The binder covers a surface built from neighbouring helices and loops, where aromatic and aliphatic side chains lie beside charged residues and exposed backbone. It belongs to a gammaproteobacterial oxidoreductase, probably involved in sulfite reduction. Nothing here is measured experimentally; structures and binding effects alike are computational predictions.

Target sequence: MKNTITLVDGEASVDLNDPWELVLNQECSGQCCVEPSAIWLSRPASDRGEAVLIEQEQELHDIQPYLQDIRLVALMFKDFKDGRAYSLAYLLRTRFGYKGELRAVGDVLRDQLSLMRQCGFTSFAIKEGKDPYDALKGIKGLSVTYSSSVSSPSPLFRRVRRY

Starting minibinder, 81 residues: SDEKIKQDILEQVDGYDIRINLIEKAYKKSRDKESIKSNKKLLKAIIKIANKYEKLMKGEDKELIKKVKKKAKKVLKLLSQ

The binder's first helix makes most of the contacts, with support from its second. Every swap is made in the binder, and each mutant is compared with the parent sequence, meaning the best design so far.

Tyr16 to Lys is examined first, and predicted binding is greatly diminished by it. On the first helix, Tyr16 rests against target Gly83 and hydrogen-bonds to the backbone of target Lys81. Lysine keeps the bond but loses the packing, and binder Glu11 loses its bond to the backbone of target Glu57. A positive charge near target Lys81 may also be unwelcome.

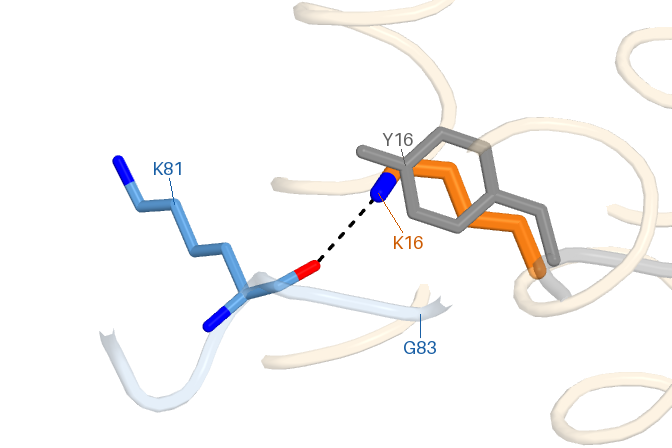
Tyr16 to Lys beside target Lys81 and Gly83, with the old side chain gray, the new one orange and target residues blue. Only one of the repeated predictions is pictured each time, with dashes for its possible hydrogen bonds; the description keeps to bonds found in a majority of the models.

The complex with the Leu22 to Ile mutant is predicted to be much less tight than with the parent sequence. Leu22, farther along the first helix, nestles among target Tyr86, Leu115, Gln118 and Cys119. Isoleucine loses Tyr86, as does binder Ile18, and binder Asn21 leaves target Pro153. Branching closer to the backbone may disturb how this stretch of helix sits.

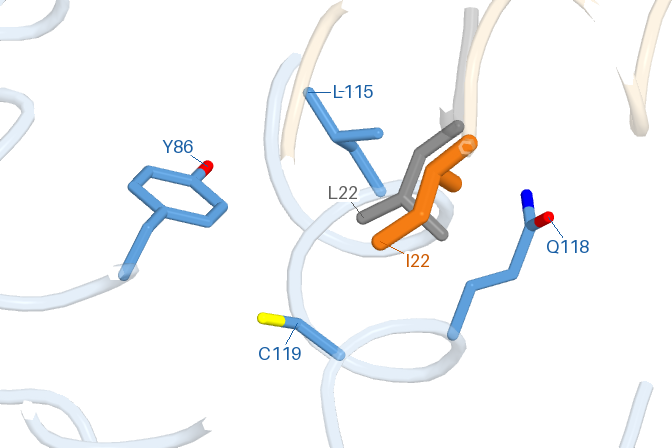
Leu22 to Ile among target Tyr86, Leu115, Gln118 and Cys119.

Leu22 to Asn registers as a large computed regression from the parent sequence. The mutant cannot be placed reliably on the target, so its contacts are unknown. A small polar amide is plausibly a poor substitute for leucine against target Tyr86 and Leu115.

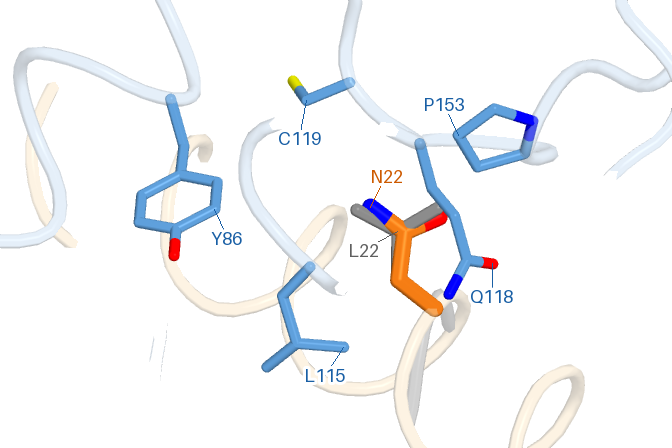
Leu22 to Asn, overlaid on the parent pose, with target Tyr86, Leu115, Gln118 and Cys119.

Next to the parent sequence, the Gln12 to Leu mutant is expected to bind far worse. From the first helix, Gln12 hydrogen-bonds to target Asp82 and the backbone of target Gly83. A leucine side chain can make neither bond, which may explain the loss, though no dependable pose emerges to confirm it.

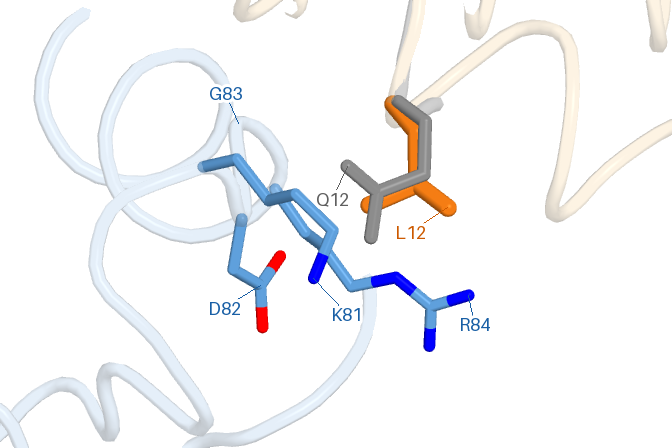
Gln12 to Leu, overlaid on the parent pose, near target Asp82, Gly83 and Arg84.

With Asn39 to Arg, modelled engagement with the target likely intensifies. Asn39, on the second helix, only grazes target Leu115. Arginine lies against that leucine and hydrogen-bonds to target Ser114, so its length seems to supply both a nonpolar stem and a polar tip where each is useful. This swap is carried forward into the parent sequence.

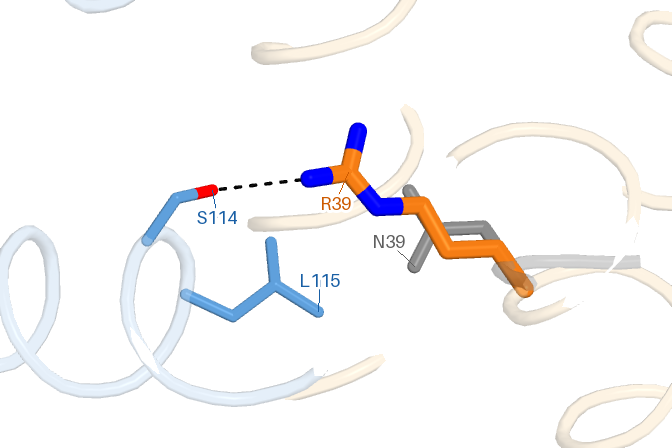
Asn39 to Arg beside target Ser114 and Leu115.

Per the model, Asp14 to Tyr probably does not alter affinity. On the first helix, Asp14 touches target Phe157 and forms a salt bridge with target Arg162. Tyrosine gives up both and leans against Arg162 instead, apparently an even trade. The parent sequence keeps Asp14.

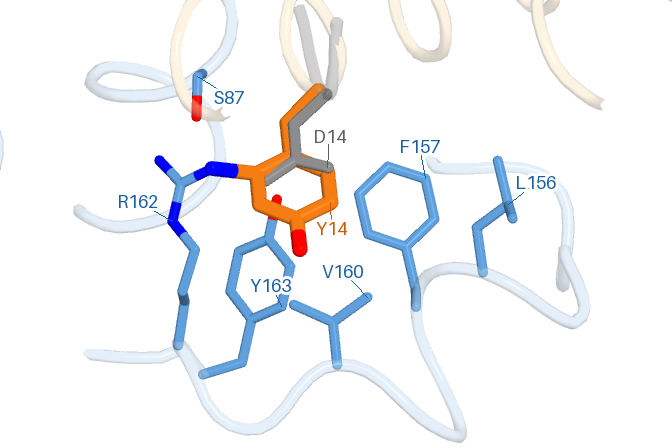
Asp14 to Tyr near target Phe157 and Arg162.

Here Leu10 to Trp, Ile18 to Asn and Asn21 to Trp are examined together, and predicted binding is sharply diminished. In the parent's first helix, Leu10 meets target Arg158, Asn21 meets target Pro153, and Ile18 sits among target Tyr86, Ser87, Tyr90 and Pro155. The mutant's placement is too uncertain to interpret. Lost hydrophobic packing and crowding by the tryptophans are both possible causes.

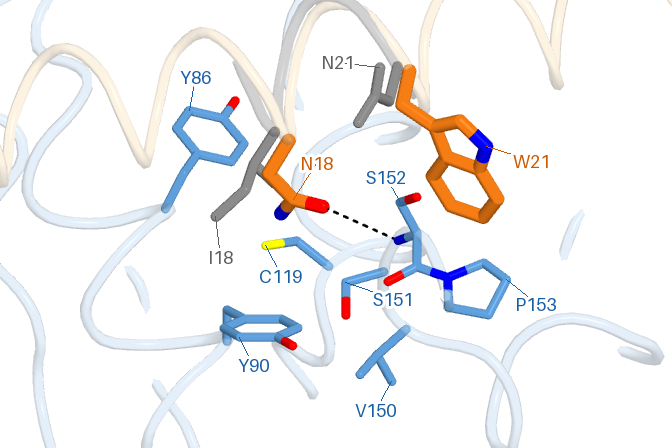
Ile18 to Asn and Asn21 to Trp, with target Tyr86, Tyr90 and Pro153.

The mutant combining Gln12 to Asn, Asn21 to Ser and Arg39 to Asn is predicted to bind less tightly than the parent sequence. Binder Asn12 bonds to the backbone of target Gly83 and Arg84 but misses Asp82. Ser21 only brushes target Pro153 and Ser154, and the reversion at position 39 surrenders the hold on target Ser114 and Leu115. All three side chains are shorter, and undoing the earlier gain probably accounts for some of the decline.

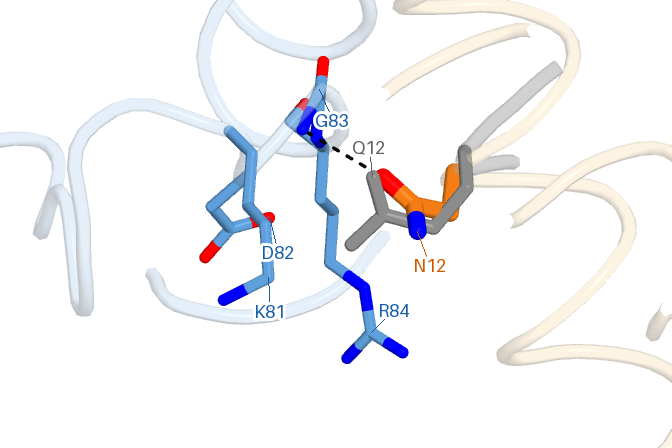
Gln12 to Asn near target Asp82, Gly83 and Arg84.

Asp8 to Asn, Leu22 to Glu and Lys29 to Thr together mark a steep computed regression. Binder Asn8 still touches target Arg84 but forfeits the salt bridge. Glu22 hydrogen-bonds to target Gln118 and Ser152 and meets Leu115, while leaving Tyr86 and Cys119. Binder position 29 has no lasting contact either way. The missing salt bridge and a charge in a largely nonpolar site could both contribute.

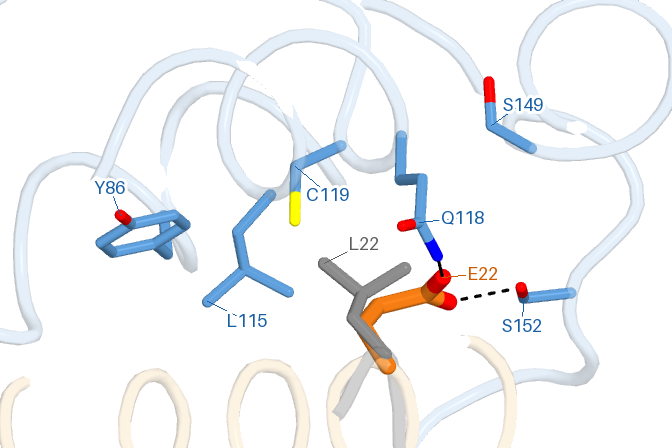
Leu22 to Glu among target Tyr86, Leu115, Gln118 and Ser152.

Compared with the parent sequence, Leu22 to Trp is expected to bind much worse. The large ring contacts target Leu115, Gln118, Ser149, Ser152 and Pro153, but not Tyr86 or Cys119. Binder Ile18 also loses target Tyr86, and binder Asp14 exchanges its salt bridge to target Arg162 for contacts with Ser87 and Arg158. Touching more residues does not seem to compensate for a poorer fit.

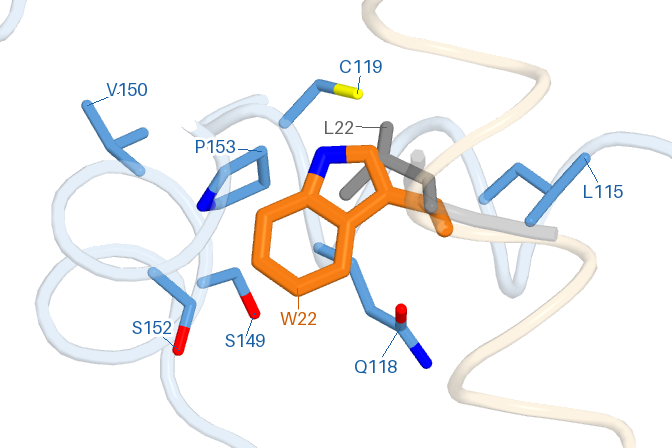
Leu22 to Trp with target Leu115, Gln118, Ser149, Ser152 and Pro153.

The Tyr16 to Asp mutant's modelled engagement likely remains steady. Aspartate makes only glancing contact with target Lys81 and Gly83, while binder Arg19 gains a bond to the backbone of target Lys81. The ring therefore looks dispensable, and the contrast with lysine suggests that charge matters here. Tyr16 stays in the parent sequence.

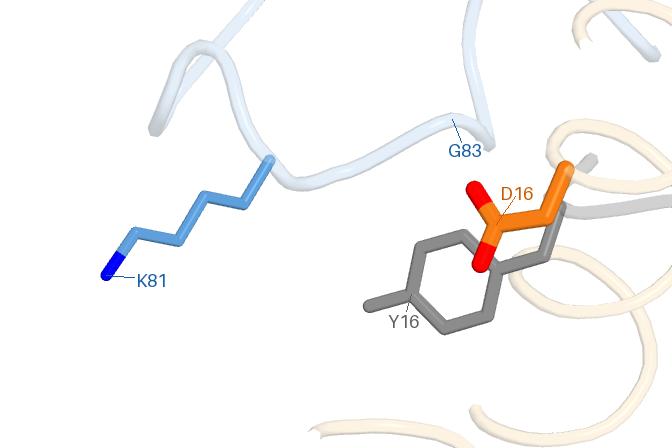
Tyr16 to Asp beside target Lys81 and Gly83.

Per the model, combining Glu11 to Asp, Asp14 to Met and Ile23 to Val probably lowers affinity. The shorter Asp11 loses the salt bridge to target Arg84 and the bond to the backbone of target Glu57, yet stays near that glutamate's negative charge. Met14 settles against target Ser87, Tyr90, Leu91 and Phe157. Val23 retains target Leu115, but binder Arg39 loses it. Keeping a repulsion while shedding attractions may outweigh the new packing, though no swap is isolated.

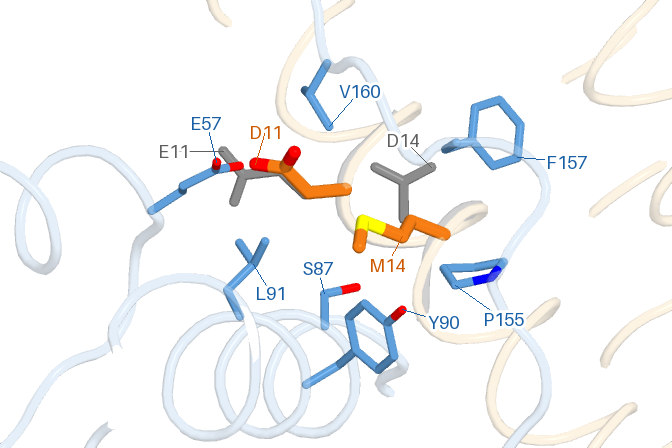
Glu11 to Asp and Asp14 to Met, with target Glu57, Ser87, Tyr90, Leu91 and Phe157.

When Leu22 to Gln is examined, predicted binding is greatly diminished. Glutamine bonds to the backbone of target Leu115 but gives up leucine's packing against target Tyr86, Gln118 and Cys119. Binder Ile23 also parts from target Leu115, and binder Asp14 loses its salt bridge. A hydrogen bond appears to be poor compensation for nonpolar contact here.

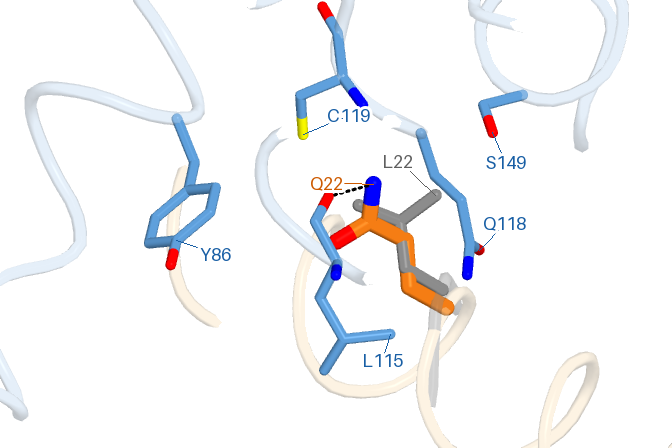
Leu22 to Gln among target Tyr86, Leu115, Gln118 and Cys119.

The complex with the Lys67 to Glu mutant is predicted to be about as tight as the parent's. Lys67, on the third helix, only skims target Leu156, and glutamate finds no consistent partner. Binder Asp17 also loses touch with that leucine. The position seems too peripheral for a charge reversal to matter, and the swap is not kept.

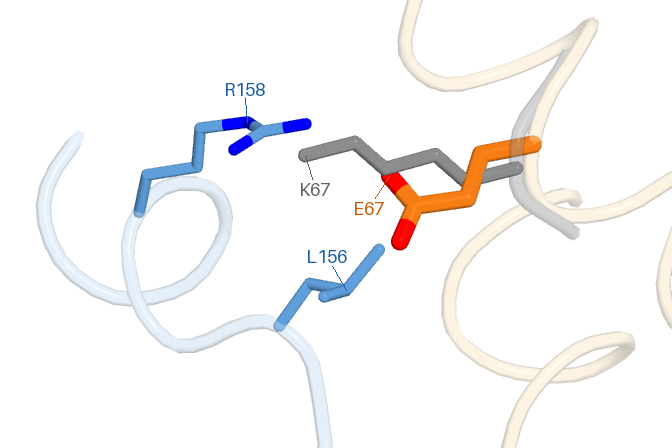
Lys67 to Glu near target Leu156 and Arg158.

Asp14 to Phe, Leu42 to Phe and Val68 to Met register essentially no computed change from the parent sequence. Phe14 trades the salt bridge for packing against target Ser87, Tyr90, Leu91, Phe157 and Val160. On the second helix, position 42 moves from target Phe80 to Lys81, and on the third, position 68 loses a faint contact with target Leu156. The binder repositions, separating its Gln12 from target Asp82 and its Leu22 from target Gln118. Gains and losses may cancel, and none of the swaps is kept.

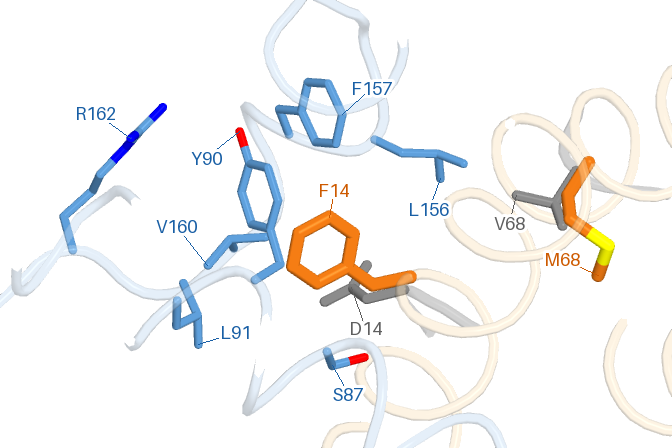
Asp14 to Phe and Val68 to Met, with target Tyr90, Leu91, Leu156 and Phe157.

Next to the parent sequence, the mutant with Glu11 to Leu, Leu22 to Ile and Asn51 to Lys is expected to bind better. Leu11 gives up the salt bridge to target Arg84 but removes a negative charge beside target Glu57. It lies against target Glu57, Arg84, Ser87 and Leu88, and the backbones of binder Leu11 and Gly15 now bond to that serine. Ile22 contacts target Leu115 and Gln118, leaving Tyr86 and Cys119, while binder position 51 stays off the interface.

Since Ile22 alone fared badly in the starting design, Leu11 is the likeliest source of the gain, but it is not tested separately. All three swaps enter the parent sequence.

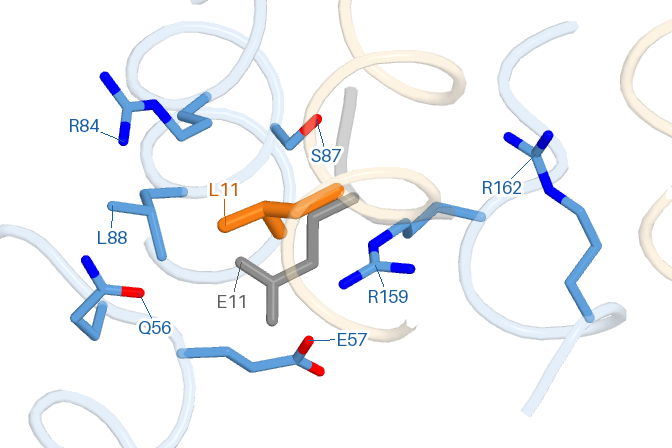
Glu11 to Leu among target Glu57, Arg84, Ser87 and Leu88.

With Gln7 to Lys, Tyr16 to Leu and Ile46 to Tyr, modelled engagement likely fades sharply. Binder position 7 has no stable contact before or after, Leu16 loses target Gly83, and Tyr46 scarcely reaches target Leu115. The binder shifts, taking its Leu11 off target Glu57 and breaking the bonds from its Arg19 to the backbone of target Phe80 and Lys81. A loosened hold on this loop may explain the drop, but no single swap can be blamed. The parent sequence stands.

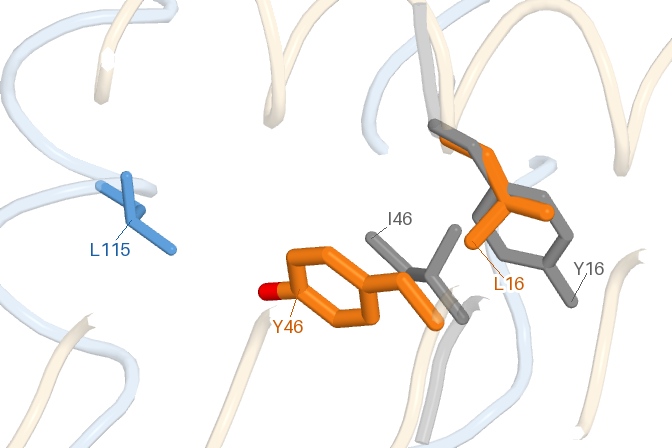
Tyr16 to Leu and Ile46 to Tyr, with target Leu115 and the parent binder overlaid on the mutant's pose.

The best design overall carries Glu11 to Leu, Leu22 to Ile, Asn39 to Arg and Asn51 to Lys. It is predicted to bind far better than the starting design, and its interface is modelled with confidence.

Final sequence: SDEKIKQDILLQVDGYDIRINIIEKAYKKSRDKESIKSRKKLLKAIIKIAKKYEKLMKGEDKELIKKVKKKAKKVLKLLSQ

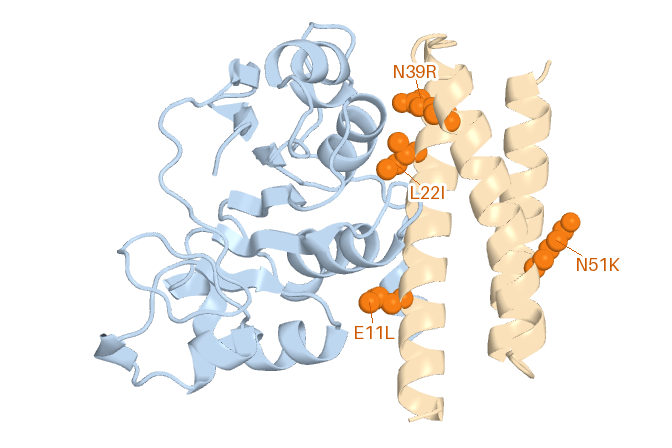
The whole final complex, with the target pale blue, the binder pale orange and side chains that differ from the start as orange spheres.

The predictions favor a first helix that combines polar anchors with nonpolar packing. Binder Gln12 and Arg19 hydrogen-bond along target Phe80 to Gly83, and binder Asp8 pairs with target Arg84. Medium aliphatic side chains suit binder position 11 near target Glu57 and Leu88, position 18 against target Tyr90, and positions 22 and 23 around target Leu115. On the second helix, arginine at position 39 is the only swap to improve predicted binding on its own, although its contacts are not evident in the final model. Binder Leu42, Ala45 and Ile49 cover the target loop at Phe80 and Lys81.

The predictions disfavor polar, charged or very bulky residues at binder position 22, where even isoleucine succeeds only alongside other swaps. They also disfavor leucine at position 12 and lysine at position 16, where tyrosine and aspartate serve about equally. Aromatic residues at position 14 and a charge reversal at position 67 are tolerated but bring no predicted gain.